A nanobody against a Micrococcales NUDIX hydrolase

A tryptophan flanked by prolines, out on a loop, is the landmark of this site on the target, a NUDIX hydrolase from Micrococcales. Every structure and binding outcome here is computed, and none comes from an experiment.

Target sequence: MPGDHRQDADGPRLIDARDDPPWLPPGSRAEIWASSAAPRPTGLVRLALRRDDAVFCAPREDGRLDLPTRAVAPDDPDGHGAARALARDILGEPGALTGPIGFVRNVVPDPDAGYPWPVPLAHFTLWAATGGPAVPGEWLPLAVDSPLRDQHWFPLLAS

Starting nanobody: QVQLQESGGGLVQAGGSLRLSCAVSGSISSYDALGWYRQAPGKQREFVASIILGGWTNYRDSVKGRFTISRDNAKNTVYLQMNSLKPEDTAVYYCNAQDARDAGGRGGDQYWGQGTQVTVSS

Backbone model:
């Protein structure tokens, strides 16, 4: 082999970033990354279960439909355990995960600002899966006029 | 209606301890985050401690190692154990909950208790 073997990296790709978003403390930044890596620390995982141009959604505690979610414990800092448990809950079996596809990263440099997720970096990671849901929910479209289009993770499924 | 009710405040000598409790109406698990803030007379309300649904905790630097936040999901209660209290800890302490409206980092509506007075005498 040549002494330099370049791989087409699946390394993180920045999709979007916003400085000083109004939902974060002053001086903070919100980022969206496409990545096959599970970053640390992750505060919450989402499950992306696709069928054609639709994704499975379930009601959150407030009744709004979102991708299924699971909170991540500190002893599972990349959220892999939470993602497996979430797949088990939604699909009946944990083995359907195919891996991370991206994350939101909130950069909050002020530890006294009252931001409740991990500081200075909090990640919210999207995990892909296959199979059919074993729980009630709806299949919502991923088209440009999707009702999901304003969700911060939506560009990860359009890419 | 979300209702938060604090208890456990009082007068204590410097170096002493208090445990605050906050009873949360409904299921405590429906909130992304629970926390404690405090406000001394003439000052802005300031963050003290938080705990998110998965168990991550954050603390204001000045209370790290002295205060411990915890939750009991079965009792729908969040606690603040305050040790090695100092006169500068004197304030009204407020319980706070942030709902899961925008789970994954954009925050949601916040809800506040009525507060409980903590007074630390020297």
């Amino acid at each position: 082999m040549p002494g330099d073997h370049r791989q087409d990296a699946d390394g993180p790709r920045l999709i979007d970033a916003r400085d000083d978003p109004p939902w974060l403390p002053p001086g903070s930044r919100a980022e969206i990354w496409a990545s096959s890596a599970a970053p640390r620390p992750t505060g919450l995982v989402r499950l992306a279960l696709r069928r054609d141009d639709a994704v499975f959604c379930a009601p959150r505690e407030d009744g709004r439909l979102d991708l299924p979610t699971r909170a991540v414990a500190p002893d599972d800092p990349d959220g892999h355990g939470a993602a497996r448990a979430l797949a088990r809950d939604i699909l009946g079996e944990p083995g359907a995960l195919t891996g991370p596809i991206g994350f939101v990263r909130n950069v909050v440099p002020d530890p006294d600002a009252g931001y409740p997720w991990p500081v200075p970096l909090a990640h919210f990671t999207l995990w892909a899966a296959t199979g059919g849901p074993a729980v009630p929910g709806e299949w919502l479209p991923l088209a440009v006029d999707s009702p999901l289009r304003d969700q911060h993770w939506f560009p990860l499924l359009a890419s | 209606q979300v209702q938060l009710q604090e208890s456990g405040g009082g007068l204590v000598q410097a170096g002493g301890s208090l445990r605050l409790s906050c009873a949360v109406s409904g299921s405590i698990s429906s909130y992304d985050a629970l926390g404690w803030y405090r406000q001394a007379p003439g000052k802005q309300r300031e963050f003290v401690a938080s705990i998110i649904l998965g168990g991550w905790t954050n603390y204001r630097d000045s209370v790290k190692g002295r205060f411990t936040i915890s939750r009991d999901n079965a009792k729908n209660t969040v606690y603040l154990q305050m040790n090695s209290l100092k006169p500068e800890d004197t304030a009204v302490y407020y319980c706070n909950a942030q709902d899961a409206r925008d789970a994954g980092g954009r925050g949601g509506d916040q809800y506040w208790g009525q507060g409980t007075q903590v007074t630390v005498s020297s």

Numbering runs sequentially along each chain and follows no antibody scheme. That tryptophan is target Trp117. In the starting model, Ile52 of the binder's CDR2 lies against it and Pro116, while binder Asn58 hydrogen-bonds to the loop's backbone. Binder Trp56 rests on target Pro41, Pro74 and Pro118, the framework meets target Asp112, and CDR3 reaches target Trp23. Each trial mutates the current lead, the best design so far, and is judged against it.

Swapping in L53I/Y59R is predicted to leave the nanobody about as good a binder. In CDR2, Leu53 sits against target Ala71, which isoleucine only grazes, and position 59 stays at the fringe of target Pro111 and Asp112 with either side chain. The starting design remains the current lead.

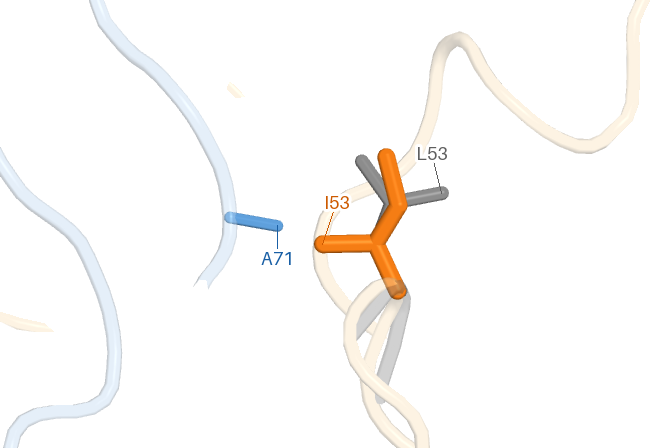
L53I beside target Ala71, with the old side chain gray, the new one orange and the target blue. The close-ups each come from a single predicted structure, whose polar contacts are dashed; the discussion ignores those that don't recur across predictions.

Once S30G/R101S/A103G is made, the modelled interaction is badly undermined. The original residues make only glancing contacts: Ser30 in CDR1 with target Glu61, and in CDR3, Arg101 with target Arg60 and Ala103 with target Arg46 and His152. The variant cannot be placed reliably, so its contacts offer no explanation.

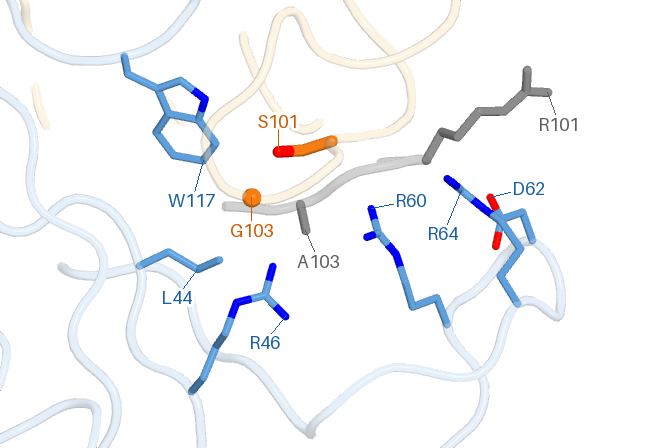
A103G and R101S among target Leu44, Arg46, Arg60, Asp62, Arg64 and Trp117.

The binder with S29Q/D32S is a far weaker predicted hit than the current lead. In CDR1, position 29 has no lasting contact before or after, while Ser32 settles against target Trp117, which aspartate only brushed. Elsewhere, binder Asp99 gains a salt bridge to target Arg60, but binder Phe47 trades target Asp112 and Gly114 for Ala113, and binder Asn58 loses its bond to target Tyr115. That disturbance along the loop may outweigh the gains.

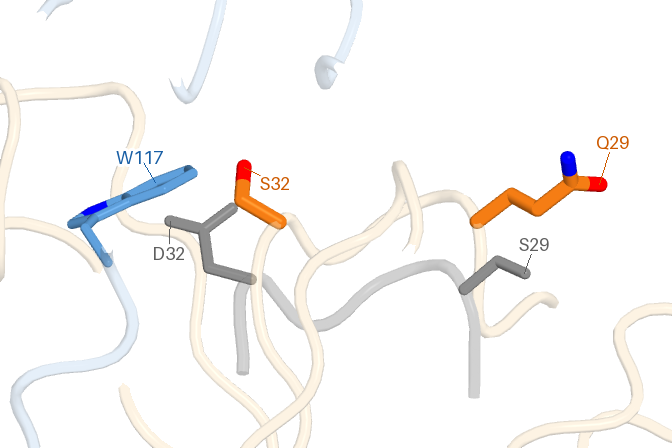
D32S and S29Q with target Trp117.

With N58D/G105K applied, binding is expected to be sharply reduced. Binder Asn58 bonds to the backbone of target Tyr115, Pro116 and Trp117, and Gly105 in CDR3 skims target Trp23 and Trp117. No dependable pose emerges for the variant. An aspartate side chain cannot donate hydrogen bonds to backbone carbonyls, which is a plausible cause, though the bulky lysine could also contribute.

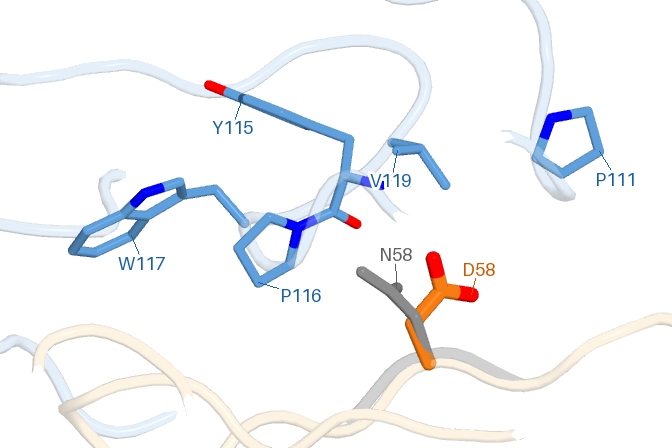
N58D laid onto the earlier pose, near target Tyr115, Pro116 and Trp117.

Introduced into this binder, S30G/G54D/G105S severely impairs predicted binding. Gly54 in CDR2 lies lightly along target Ala71 to Pro74, a nonpolar stretch that would offer a carboxylate little. But the model cannot settle on a placement, and the mutations at binder Ser30, near target Glu61, and Gly105, near the target's tryptophans, are equally suspect.

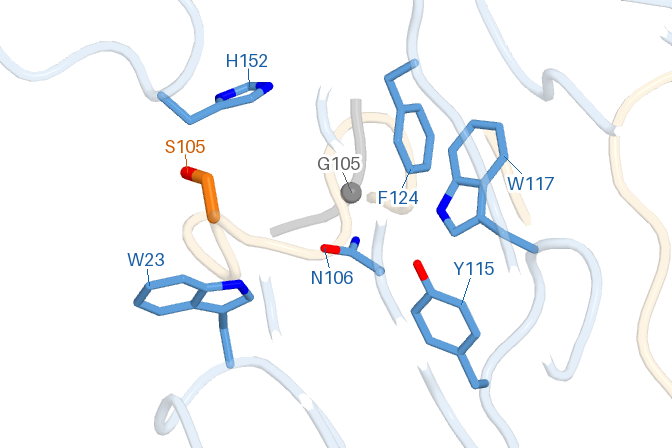
G105S laid onto the earlier pose, near target Trp23, Tyr115, Trp117 and His152.

For I28L/Y31S, the computed effect on binding is favorable. In CDR1, position 28 stays off the target, while Ser31 lightly meets target Leu44, Ala71 and Trp117, where tyrosine had no stable contact. Binder Trp56 now reaches target Trp117, binder Asp99 pairs with target Arg60, and target Pro116 exchanges binder Ser50 for Ala100. The smaller residue may let the loops seat more closely, though neither mutation is tested alone. This becomes the current lead.

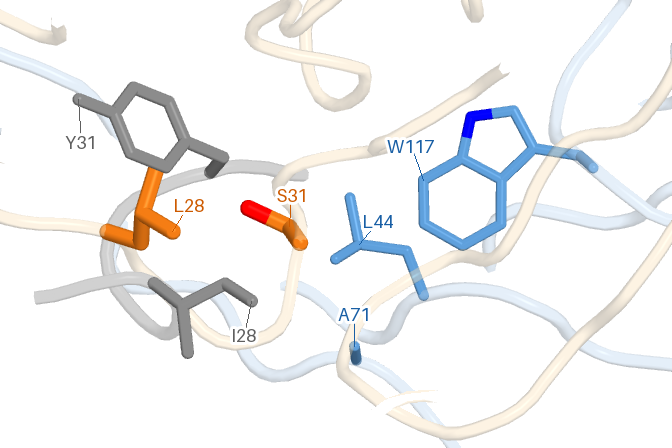
Y31S and I28L with target Leu44, Ala71 and Trp117, the old binder laid onto the new pose.

Swapping in D102K/G104L/G105I is predicted to leave a much weaker binder. Asp102 in CDR3 forms a salt bridge with target Arg60, whereas lysine puts a positive charge beside target Arg60 and Arg64. Leu104 finds target Tyr115 and Ile105 still only skims target Trp23, while binder Arg101 loses its bridge to target Glu61. Charge repulsion is a likely part of the cost.

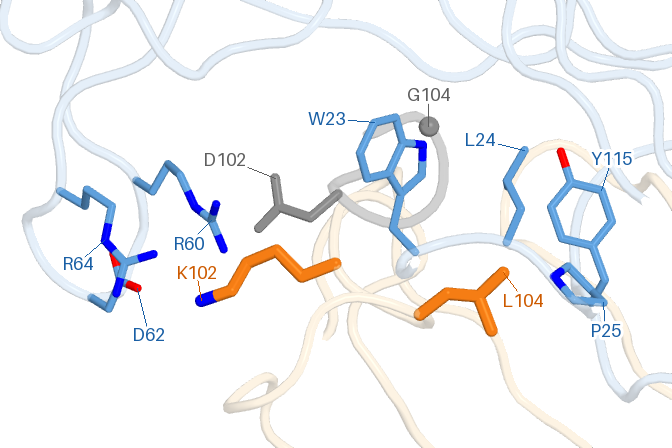
D102K and G104L with target Trp23, Arg60, Arg64 and Tyr115.

Once D99W/R106K is made, the computed interaction is greatly weakened. CDR3 position 99 gives up its salt bridge with target Arg60 to lean on target Asp62, and position 106 loses its faint contact with target Trp23 and Asp150. Binder Trp56 and Ala100 also lose contacts with the target's tryptophan loop, suggesting that the disruption spreads.

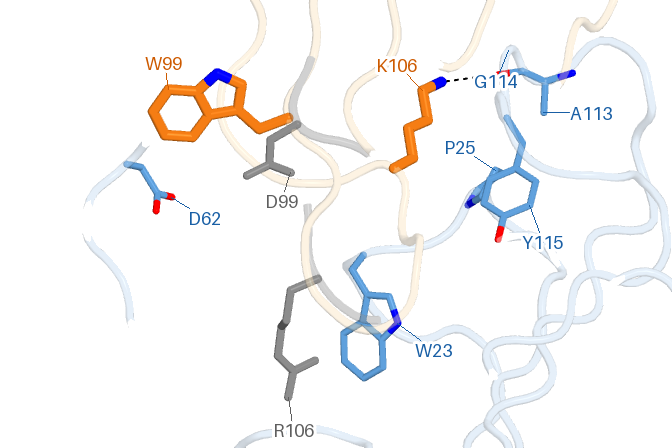
R106K and D99W with target Trp23, Pro25, Asp62 and Tyr115, the old binder laid onto the new pose.

The binder with A33R/Y59F/D102N comes out as a far weaker predicted hit. Ala33 in CDR1 rests on target Pro116, where arginine may not fit, and Asn102 lacks the charge that paired with target Arg60. Binder Tyr59 is only peripheral. Without a trustworthy pose for the variant, these remain guesses.

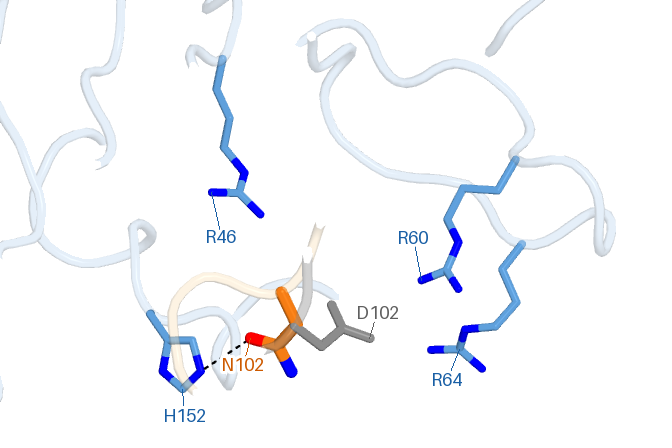
D102N with target Arg46, Arg60, Arg64 and His152.

With R101S/A103G applied, binding is expected to be roughly maintained. Binder Arg101 bridges to target Glu61 but also lies against the like-charged target Arg60. Serine instead hydrogen-bonds to that arginine and, through its backbone, to target Arg46. The Gly103 backbone bonds to target Asn106 and Tyr115. The trade looks even and is not carried forward. It also casts suspicion on S30G in the second trial, although the parent design differs.

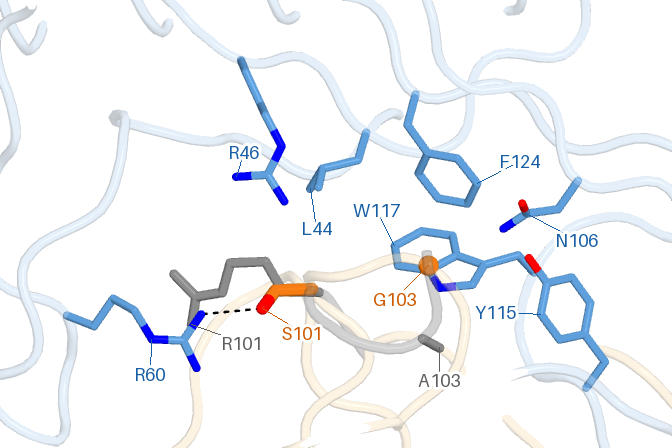
R101S and A103G with target Arg46, Arg60, Asn106 and Tyr115.

Introducing D99Y/G104S strongly impairs modelled binding. Like tryptophan, Tyr99 lies on target Asp62 and forfeits the bridge to target Arg60, while Ser104 meets target Asp150. The whole binder shifts, gaining CDR1 contacts but losing those between its Ala100 and target Pro116 and Trp117. An aromatic ring seems a poor substitute for the charge pair.

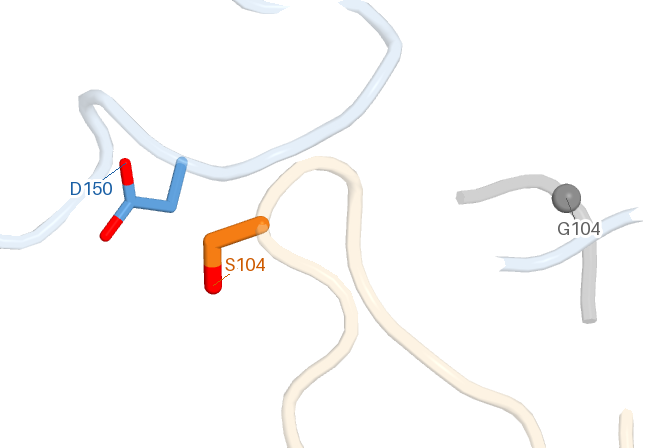
G104S beside target Asp150, the old binder laid onto the new pose.

For S30K/A33Y, the predicted effect is strongly unfavorable. In CDR1, Ser30 brushes target Ala71 and Ala33 sits against target Pro116. The variant finds no convincing placement. Both large replacements for Ala33 have now fared badly, which suggests limited room, though each came with other mutations.

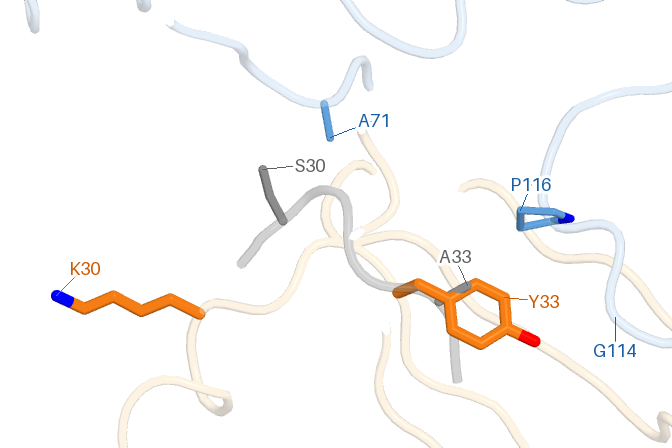
A33Y and S30K with target Ala71, Gly114 and Pro116.

Swapping in G54A/G107N is predicted to make a stronger binder. Ala54 nestles against target Ala71, which glycine only skirted, so a methyl group appears to suit this nonpolar patch in a way aspartate may not. In CDR3, Asn107 reaches target Trp23 from a previously idle position. Either could account for the gain, which comes despite binder Ala100 leaving target Pro116. Both enter the current lead.

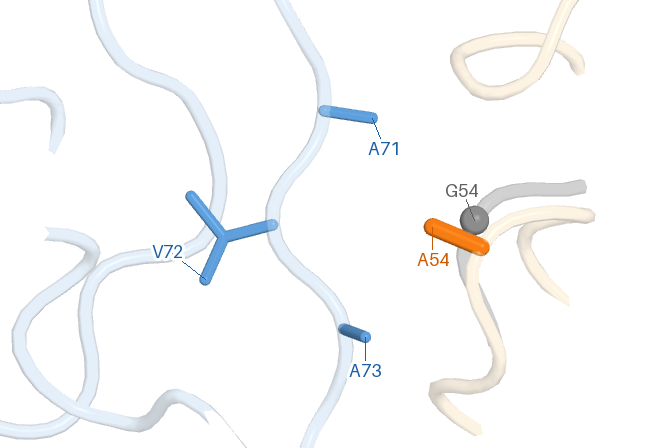
G54A beside target Ala71, Val72 and Ala73.

Once I52V/T57I/Q98F is made, the modelled interaction is strengthened. In CDR2, Val52 keeps the contacts with target Pro116 and Trp117, and position 57 remains off the interface. In CDR3, Phe98 lies against target Pro116, which glutamine did not engage, while binder Ala33 relinquishes it. Aromatic rings stack well on proline, making Phe98 the likeliest contributor, though it is not isolated. All three mutations are carried forward.

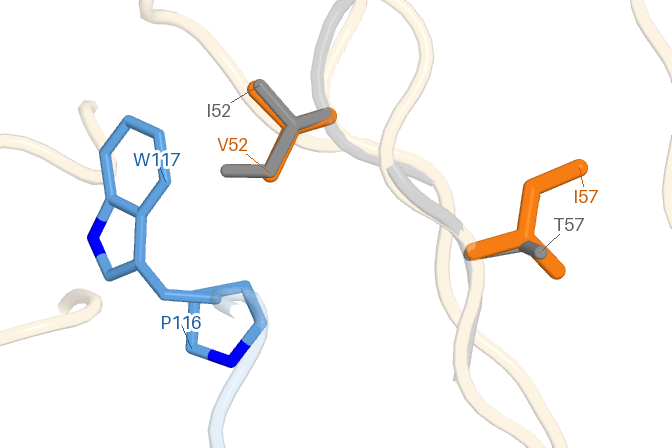
I52V and T57I with target Pro116 and Trp117.

The binder with S31V/V52I/D99Y is a far weaker predicted hit than the current lead. The restored Ile52 still contacts target Pro116 and Trp117, but Val31 loses serine's light touch on target Leu44 and Ala71, and Tyr99 loses the bridge to target Arg60. The pose moves, taking binder Ala54 off target Ala71. The missing aspartate is again a reasonable suspect.

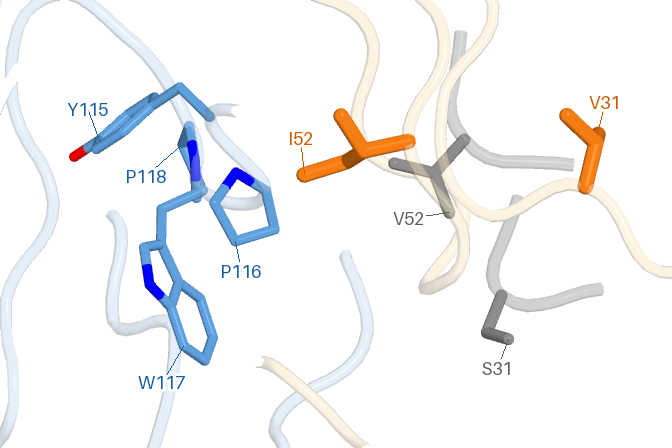
V52I and S31V with target Tyr115 through Pro118, the old binder laid onto the new pose.

With D99E/N107D applied, binding is expected to be reduced. Glu99 keeps the negative charge yet fails to hold target Arg60, suggesting that side-chain length matters too. Asp107 loses what had become a marginal contact with target Trp23, and binder Phe98 comes off target Pro116. The drop is milder than in the variants with an aromatic residue at 99.

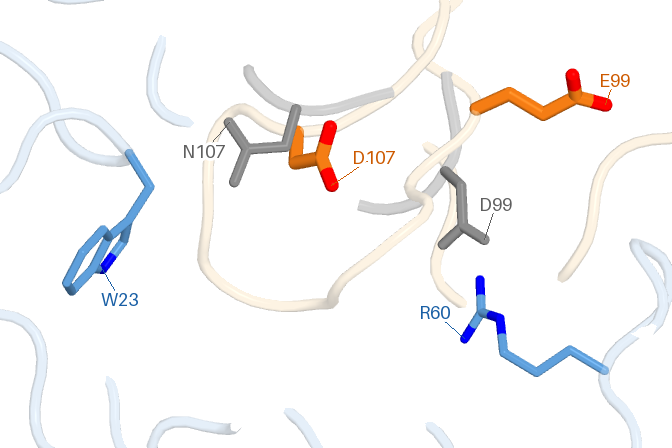
D99E and N107D with target Trp23 and Arg60.

Introduced into this binder, S30L/S31F/G104I severely impairs predicted binding. Both CDR1 serines sit just within reach of target Ala71, and binder Gly104 skirts target Tyr115 to Trp117. Bulky hydrophobic replacements may crowd these margins, but the variant's placement is too uncertain to tell.

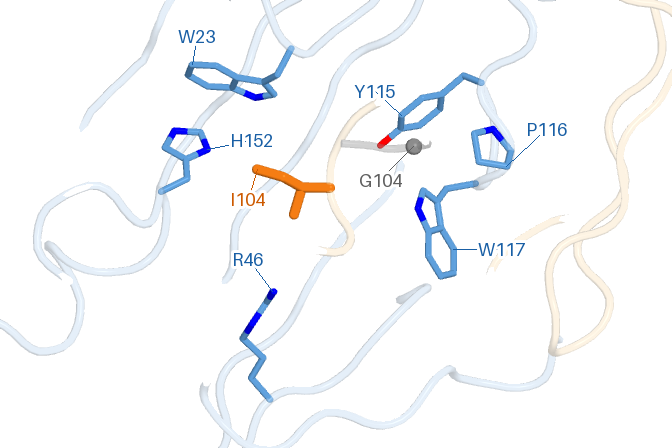
G104I laid onto the earlier pose, near target Trp23, Tyr115, Pro116 and Trp117.

The best design overall carries I28L/Y31S/I52V/G54A/T57I/Q98F/G107N. It is predicted to bind far better than the start, with a confidently modelled interface.

Final nanobody: QVQLQESGGGLVQAGGSLRLSCAVSGSLSSSDALGWYRQAPGKQREFVASIVLAGWINYRDSVKGRFTISRDNAKNTVYLQMNSLKPEDTAVYYCNAFDARDAGGRNGDQYWGQGTQVTVSS

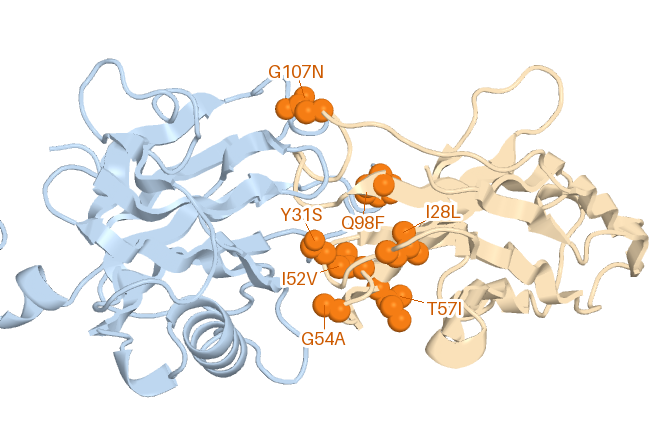
The final complex, with the target pale blue, the binder pale orange and the mutated side chains as orange spheres.

The predictions favor a binder that grips the target's loop around Pro116 and Trp117. The binder supplies Asn58 and the Ala100 backbone for hydrogen bonds, a branched aliphatic residue at 52, and aromatic rings at 56 and 98, while its framework Phe47, Arg60 and Asp61 gather around target Asp112. Small side chains, binder Ser31 and Ala54, appear to suit the patch at target Ala71. Target Arg60 and Arg64 call for acidic partners, here binder Asp99 and Asp102, and binder Ala103 and Arg106 cover target Trp23. Binder positions 53, 59, 101 and 103 tolerate some change.

The predictions disfavor replacing binder Asn58, Asp102 or Asp99, the last even with glutamate. They also argue against bulk at 31 or 33, a negative charge at 54, and replacing Ser30, Gly104 or Gly105. Because the mutations always came in groups, these preferences are inferences, best supported where several variants agree, as they do at Asp99.